Minibinder design against a gammaproteobacterial universal stress protein

The binder covers a surface of this universal stress protein made up of a β-strand near the C-terminus, a neighbouring helix and the surrounding loops. It is a 63-residue minibinder whose second strand lies along the target's strand, with its first helix alongside. All structures and binding outcomes here are computational estimates, and none has been measured.

Target sequence: MSYKHILVAVDLSKSSEKVISRAVLLAKDTNAKVSLIFVDVDNVSNIGLVNLEIDSLPSIEEREKTLQQDLQALAVKADYPIENAIIVMGNFNRRVNAAVEKIGADLLVCGHHHDFWSRLLSATRKILNSTTTDLLIIYLDS

Starting binder: MKLRVKAVNVEDEAYIRAGDPREIIFIGKTERVKEVVKRLFNGKAKIRVLKETKNELELEVEV

Predicted starting complex, target first:
């Protein structure tokens, strides 16, 4: 049985391209849909708005624009149609589960970083609520 | 390059985190693991089974 819709959680680091590439390999022979999600867990919105006149602190609008450009660049480089490119703010587990349910993903693919790995798995063994969605975590740094 | 892949049956809700940073962790039906590994490496992977129980599959993958 093959996957039909693969969701890739990216952190916009250099390794994001590799994680997306691996998900695309799983998708190509079956024409699975591939979607990307970035969850911005940084809640510095108050700092950005208050300090609009400070050269070193970007506004919330500037941050969102930068994140959109980075995610779009990753989507273009995927060499495969990206169905959805999703940016959300908030709790990683909650936002990823909402996206999985909304798009009907049957596979979630995540990259492994020391920091990302801690966030993804430190709090709970129930990252995904659905029993029909598999989880693949890849560490590709050799 | 050798990788270790651990697959754990999600239905048990038991989860054991792999500690080796060069590992691939799969949470889902263990029957899918060999297929996933083959596709991830374009069919180039040599797969050796290190452990296989009802709820756990551990592979050594040479690419």
């Amino acid at each position: 049985m093959s996957y039909k819709h693969i969701l890739v959680a990216v952190d916009l680091s250099k390794s994001s391209e590799k994680v997306i590439s691996r998900a695309v390999l799983l998708a190509k022979d079956t024409n699975a849909k591939v979607s990307l999600i970035f969850v911005d867990v940084d809640n510095v919105s108050n700092i950005g708005l208050v300090n609009l006149e400070i050269d070193s602190l970007p506004s919330i609008e500037e941050r969102e624009k930068t994140l959109q450009q980075d995610l779009q660049a990753l989507a273009v480089k995927a060499d495969y149609p990206i169905e959805n490119a999703i940016i959300v703010m908030g709790n990683f587990n909650r936002r990823v589960n909402a996206a999985v349910e909304k798009i009907g993903a049957d596979l979630l693919v995540c990259g492994h970083h020391h920091d990302f790995w801690s966030r993804l798995l430190s709090a709970t063994r129930k990252i995904l609520n659905s029993t029909t969605t598999d989880l693949l975590i890849i560490y590709l740094d050799s | 390059m050798k990788l270790r892949v651990k697959a754990v049956n999600v239905e048990d809700e038991a989860y054991i985190r792999a500690g080796d940073p060069r590992e691939i962790i799969f949470i889902g039906k263990t029957e899918r693991v060999k297929e996933v590994v083959k596709r991830l490496f374009n069919g180039k992977a040599k797969i050796r089974v290190l452990k296989e129980t009802k709820n756990e599959l551990e592979l050594e993958v040479e690419v």

Mutations are always in the binder. Each trial is built on and compared with the reference, the best design up to that point.

Trial 1. E23N is expected to reduce affinity. Glu23, on the binder's second strand, only grazes target Ile137 and Tyr139, yet with the shorter, uncharged asparagine the binder cannot be placed reliably. Such light contacts do not explain the result. The starting design remains the reference.

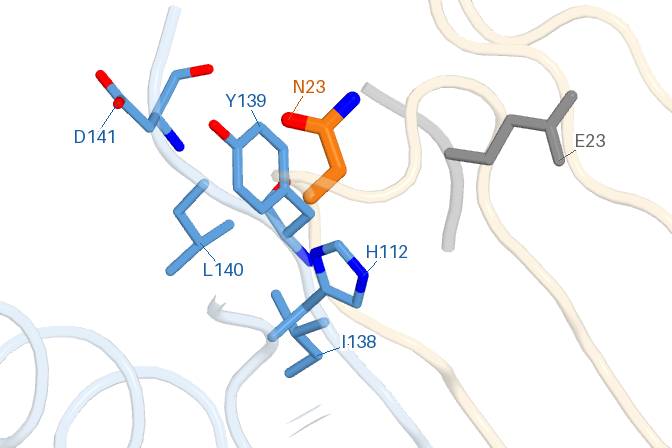
E23N laid onto the earlier pose near target Ile138 and Tyr139, with the old side chain gray, the new one orange and target residues blue. Dashes in these pictures mark polar contacts in a single prediction; only those that persist from model to model count as bonds in the text.

Trial 2. A18P/F26Y/K29E gives a large predicted gain. Strand residue Phe26 lies against target Asp134 and Leu136; tyrosine keeps that fit and adds hydrogen bonds to target Tyr3 and Asp134, as suits a ring at a partly polar site. In a binder loop, Ala18 just reaches target Trp117, whereas Pro18 rests against His112, Trp117 and Leu121. Glu29 gives up the lysine's faint contact with target Asp134. The credit cannot be divided, and all three mutations enter the reference.

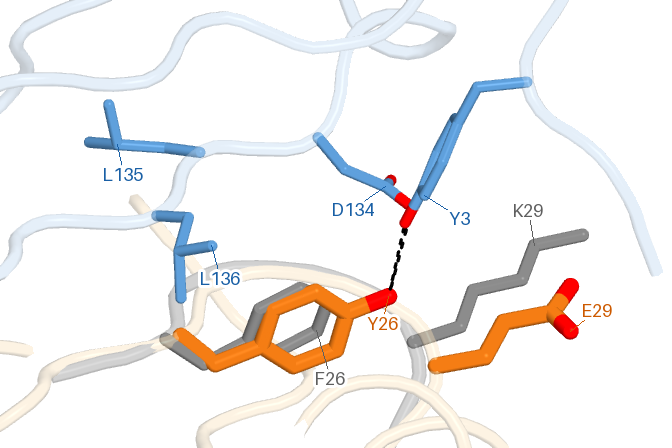
F26Y and K29E with target Tyr3, Asp134 and Leu136.

Trial 3. V10R/I25Y is expected to enhance affinity. Loop residue Val10 has no lasting contact, but the longer, positive arginine forms a salt bridge with target Asp134 and lies against Thr131, hydrogen bonding to its backbone. Tyr25 retains the isoleucine's backbone pairing and side-chain contact with target Ile137 and also reaches His112. The pose shifts, and binder Glu13 now meets target Lys126 and bonds to the Ile127 backbone. Either mutation may be responsible, and both are carried forward.

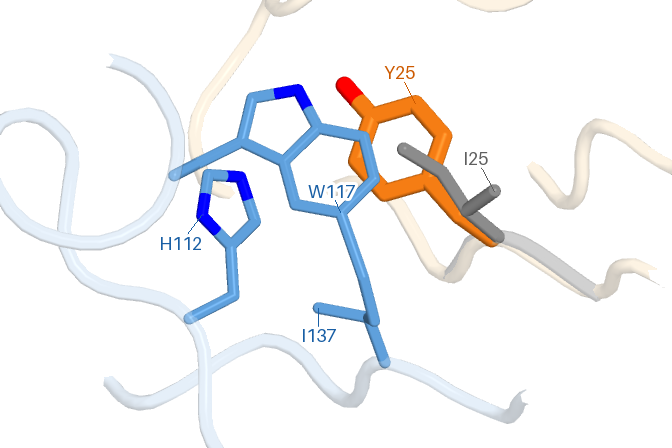
I25Y with target His112, Trp117 and Ile137.

Trial 4. Y25R/R39Q/F41L brings a large predicted loss, with no dependable model of the complex. In the reference, Tyr25 covers target His112 and Ile137. On the binder's helix, Arg39 engages target Leu26 and the Met1 backbone, and Phe41 leans on target Arg22. Placing a charge beside Ile137 and shortening the helix side chains could each contribute.

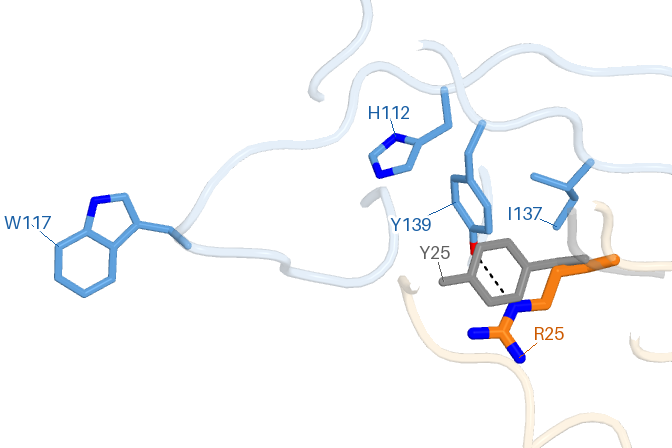
Y25R with target His112, Trp117, Ile137 and Tyr139.

Trial 5. Y25M/I27V/V36F is expected to reduce affinity sharply, although the strand pairing survives. Met25 stays on target Ile137 but trades His112 for Trp117, and Val27 keeps Leu135 while adding Leu128. On the helix, Phe36 presses against target Tyr3 and Leu26, which valine only skims. Binder Arg10 no longer lies against target Thr131, and Glu13 leaves Lys126 and Ile127. New contacts elsewhere, including an Arg39 salt bridge to target Asp29, apparently fail to compensate.

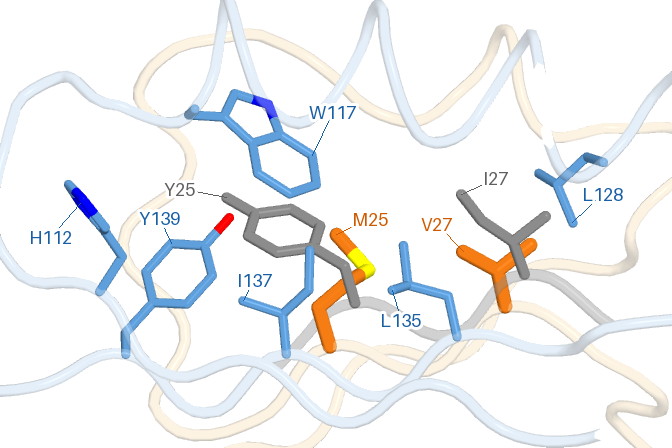
Y25M and I27V with target His112, Trp117, Leu128, Leu135 and Ile137.

Trial 6. A predicted loss follows R22Y/E23K/L40S, and the binder adopts a different pose. Binder residue 22 leaves target Tyr139 for a slight touch on Asp134, while Lys23 moves from the Tyr139 area to hydrogen bond with target Ile127, Ser130, Thr133 and Leu135. Leu40 fills a greasy patch formed by target Leu26, Leu136 and the stem of Arg22, but the small, polar serine ends up at Ser118 and Leu121. Losing that anchor may allow the rearrangement.

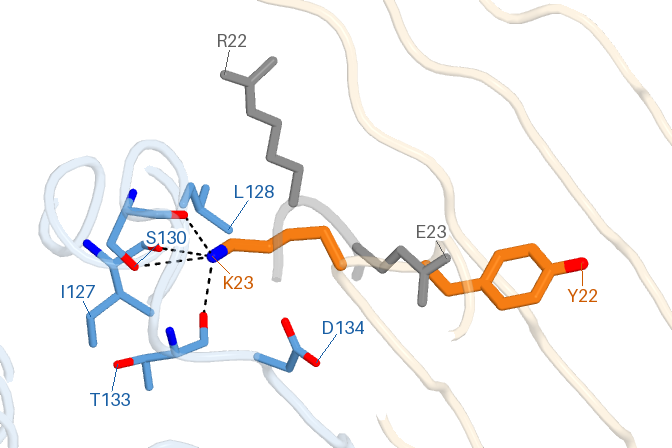
E23K and R22Y with target Ile127, Ser130, Thr133 and Asp134, the old binder laid onto the new pose.

Trial 7. For E23F/R32H/N42R the predicted loss is large. The pose shifts, leaving Phe23 only brushing target Asp134 and Leu135. On the helix, His32 loses the arginine's salt bridge to target Asp134 and its contact with Met1. Loop residue 42 moves from target Leu25 to Arg125, where the new arginine faces a like charge. The binder's Arg10 and Glu13 also shed contacts, so poorer electrostatics is only one possible cause.

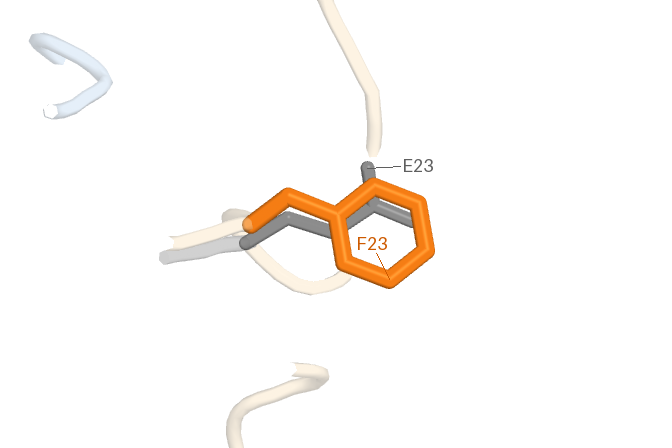
E23F, with the old binder laid onto the new pose and no target residue near enough to draw.

Trial 8. I27F/R39N is expected to reduce affinity greatly, and the binder's position becomes uncertain. Ile27 pairs with the backbone of target Leu135 and sits against its side chain, a fit that a rigid ring might disturb. Asparagine is probably too short to reproduce Arg39's contacts with target Met1 and Leu26.

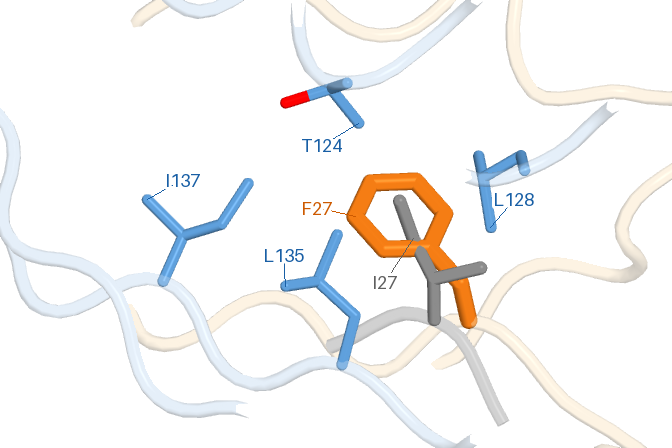
I27F with target Thr124, Leu128, Leu135 and Ile137.

Trial 9. R10L/P21L/I24T yields a large predicted loss and no reliable docking. Leucine cannot supply Arg10's salt bridge to target Asp134 or its hydrogen bond to Thr131. The other mutations replace loop residue Pro21, which rests on target Tyr139, and make residue 24 more polar where it lightly meets the target strand from Leu136 to Tyr139. Their separate effects are unknown.

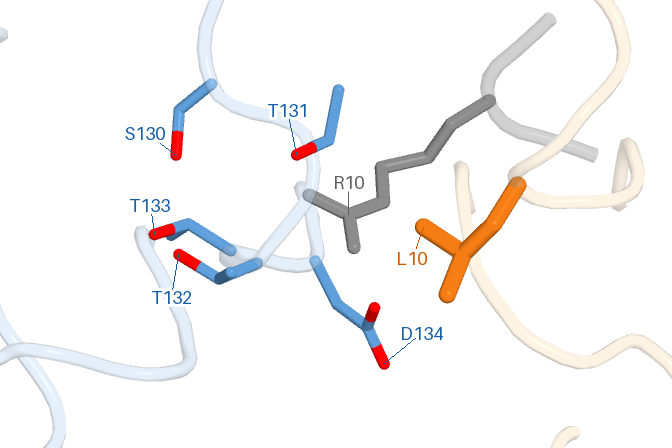
R10L with target Thr131, Thr133 and Asp134.

Trial 10. With R17L/I27V/N42W, affinity is expected to fall steeply, and no convincing complex emerges. Loop residues Arg17 and Asn42 are peripheral, the first glancing off target Trp117 and Thr124, the second lying on Leu25. Valine shortens the side chain facing target Leu135. I27V also appears in the large predicted loss of trial 5, which casts suspicion on it without isolating it.

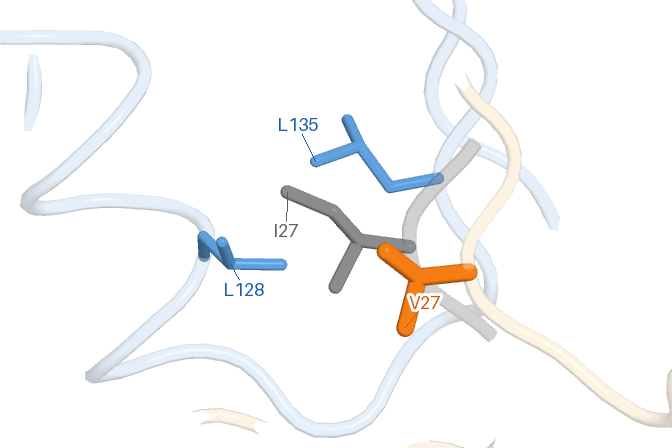
I27V with target Leu128 and Leu135.

Trial 11. D20R is expected to enhance affinity. This loop residue scarcely meets the target in either form: aspartate grazes His112, and arginine grazes Tyr139. The direct contacts do not explain the gain, though the charge reversal may suit the target's acidic C-terminal end. The mutation is kept, and in the new reference binder Arg22 and Glu23 form backbone hydrogen bonds with target Tyr139.

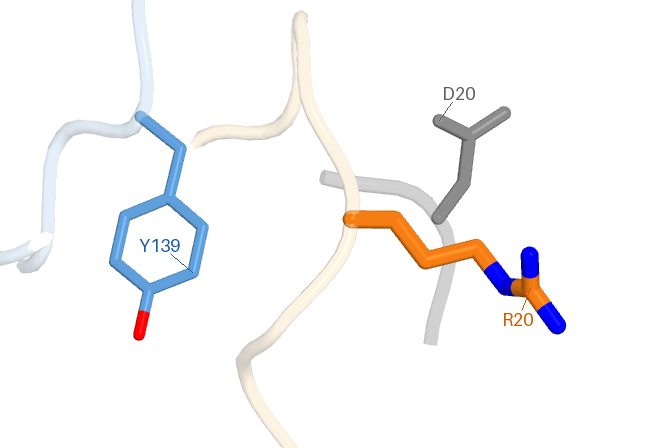
D20R with target Tyr139.

Trial 12. R22K/Y26H produces a large predicted loss, with the binding mode unresolved. Lysine preserves the charge at binder position 22 and could in principle keep its backbone bond to target Tyr139. Histidine is shorter and less hydrophobic than Tyr26, so it may neither cover target Leu136 nor reach Tyr3 and Asp134 as well. That is the likelier cause, but neither mutation is tested alone.

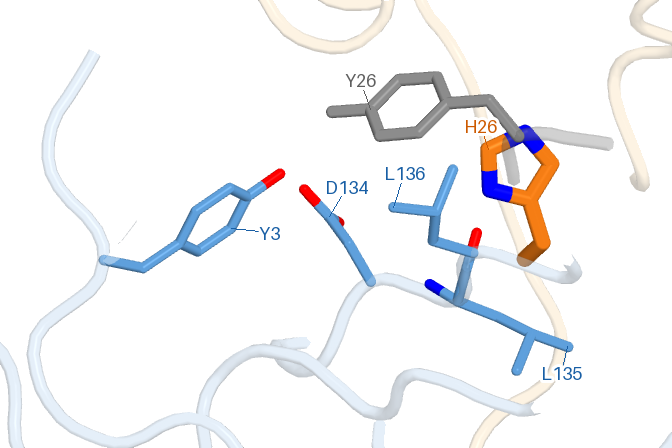
Y26H laid onto the earlier pose with target Tyr3, Asp134 and Leu136.

Trial 13. N42D leaves predicted affinity essentially unchanged. Asn42 has no persistent contact in the current reference, and the similarly sized aspartate settles against target Leu25. This edge of the interface seems to tolerate a negative charge without benefiting. The reference keeps asparagine.

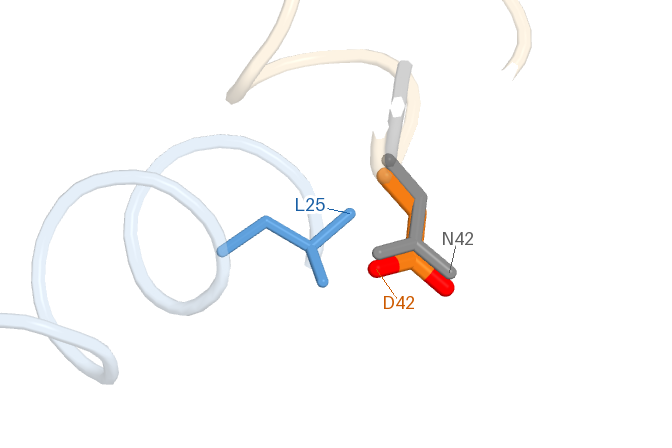
N42D with target Leu25.

Trial 14. N9P/T30P/R32E is expected to reduce affinity heavily, and the model finds no trustworthy placement. Neither Asn9 in the loop nor Thr30 at the start of the helix holds the target, so the prolines may act by distorting the binder. Glu32 replaces an arginine lying on target Met1 and could be repelled by nearby Asp134.

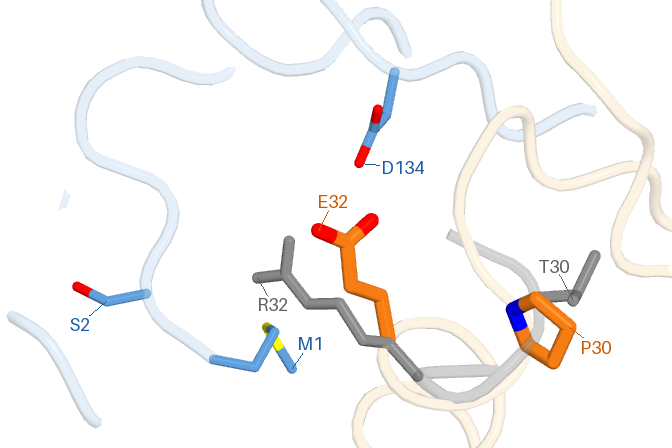
R32E and T30P laid onto the earlier pose with target Met1, Ser2 and Asp134.

Trial 15. R17F makes little difference to predicted affinity. Arg17 only skims target Leu121, whereas the phenyl ring nestles against Leu121 and Ile137. However, binder Arg10 loses its bond to the target Thr133 backbone, and Glu13 releases Lys126 and Ile127. The hydrophobic gain and polar losses may cancel, and the mutation is not kept.

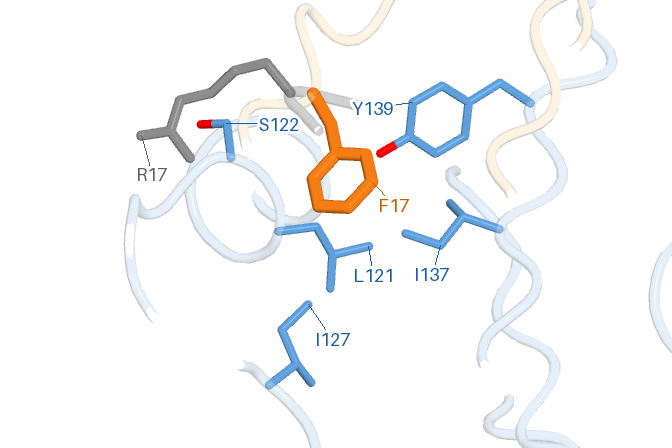
R17F with target Leu121, Ile127 and Ile137.

Trial 16. A large predicted loss accompanies R22K/E23L/L40A, for which no pose is credible. Binder residues 22 and 23 both change where they pair with target Tyr139. Alanine removes most of the Leu40 side chain that lies on target Arg22, Leu26 and Leu136, plausibly leaving a gap, though the strand mutations may share the blame.

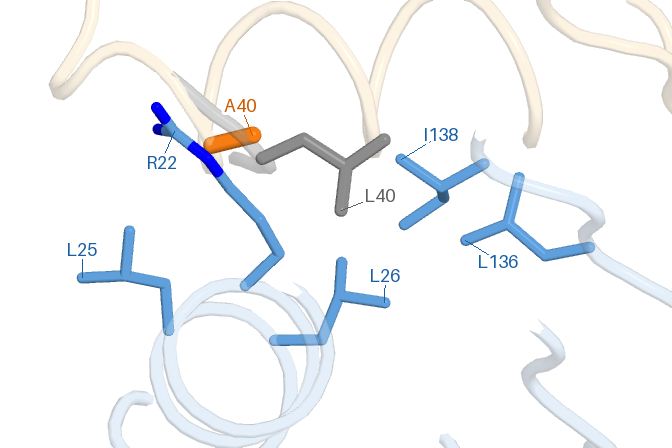
L40A laid onto the earlier pose with target Arg22, Leu26 and Leu136.

Trial 17. I16T/E23A is expected to reduce affinity. Ala23 retains the backbone bond to target Tyr139, so that pairing does not require glutamate. Loop residue 16 exchanges a faint touch on target Leu121 for a hydrogen bond from its backbone to Arg125. Binder Arg10 and Glu13 pick up target Leu128, and Gly19 bonds to Trp117, but Glu13 leaves Lys126 and Ile127, and Tyr26 no longer lies against Asp134. The exchange appears unfavorable overall.

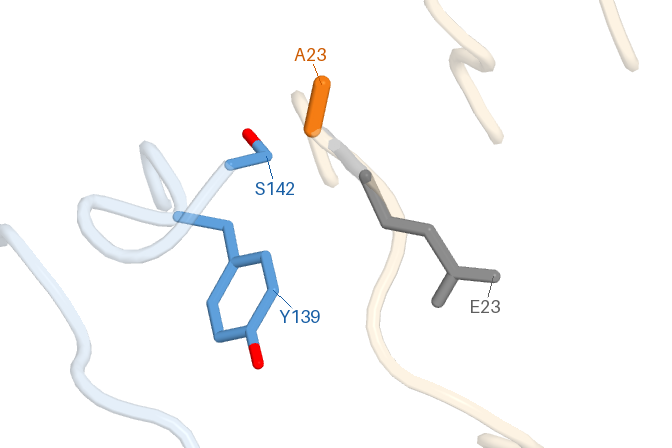
E23A with target Tyr139 and Ser142.

Trial 18. E13M/I27H/L40F is expected to reduce affinity severely, leaving no well-defined complex. Methionine lacks the carboxylate with which Glu13 bonds to the target Ile127 backbone beside Lys126. Histidine puts a polar ring against target Leu135 in place of Ile27, and phenylalanine may fit poorly where Leu40 meets target Arg22, Leu26 and Leu136. Any of these could be costly.

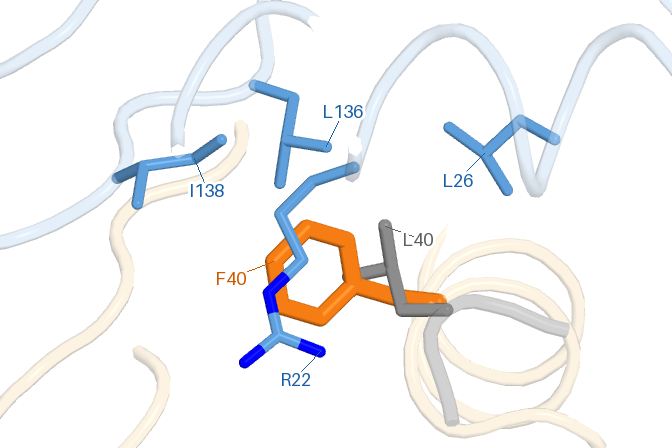
L40F with target Arg22, Leu26, Leu136 and Ile138.

Trial 19. V36L/L40S results in a large predicted loss and an uncertain pose. Leucine enlarges helix residue Val36, which lightly meets target Met1, Tyr3 and Leu26. Serine again strips the hydrophobic side chain from the target's Leu26 and Leu136 patch. Smaller and larger replacements for Leu40 all accompany predicted losses, suggesting a need for close fit, although each comes with other mutations.

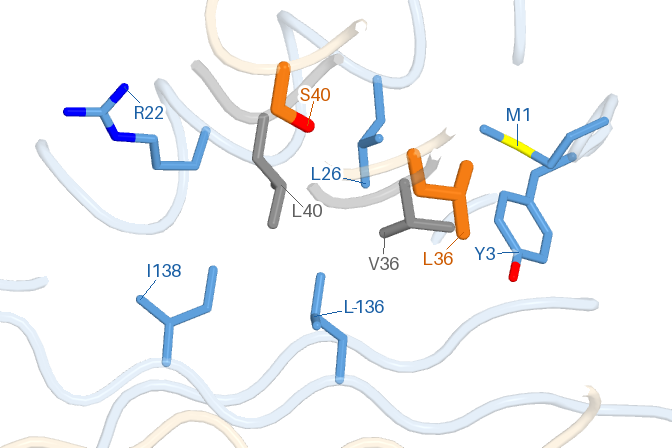
L40S and V36L laid onto the earlier pose with target Tyr3, Arg22, Leu26 and Leu136.

The best design overall is the reference from trial 11, carrying V10R/A18P/D20R/I25Y/F26Y/K29E. It has a confidently modelled interface and a large predicted gain over the start.

Final binder: MKLRVKAVNREDEAYIRPGRPREIYYIGETERVKEVVKRLFNGKAKIRVLKETKNELELEVEV

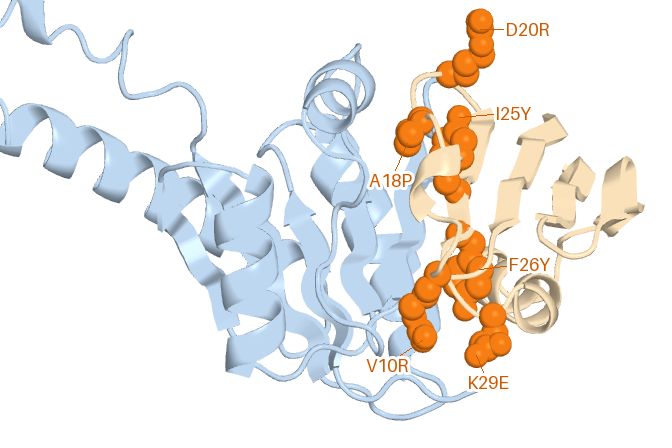
The whole final complex, with the target pale blue, the binder pale orange and side chains that differ from the start as orange spheres.

The predictions favor a binder strand paired with target Leu135, Ile137 and Tyr139, through binder positions 27, 25 and 22–23 respectively. The preferred side chains are isoleucine at 27, tyrosine at 25 over target Ile137, and tyrosine at 26, whose ring covers target Leu136 while its hydroxyl reaches Tyr3 and Asp134. Glutamate is favored at 23, although its contacts do not show why.

On the binder's helix, the models favor a medium-sized aliphatic Leu40 against target Arg22, Leu26 and Leu136. It is flanked by an aromatic Phe41 on target Arg22 and a long, positive Arg39 reaching target Leu26 and Asp29. In the binder's loops, they favor Arg10 toward target Thr131 and Asp134, Glu13 by Lys126 and Ile127, Pro18 against Leu121 and Ile137, and arginine over aspartate at 20.

The predictions argue against resizing binder Ile27 or Leu40, replacing the tyrosines at 25 and 26, removing the charges at 10, 23, 32 or 39, and adding prolines at 9 and 30. Most of these cautions rest on combined mutations. Extra contacts at peripheral positions such as 17 and 42 bring no predicted gain by themselves.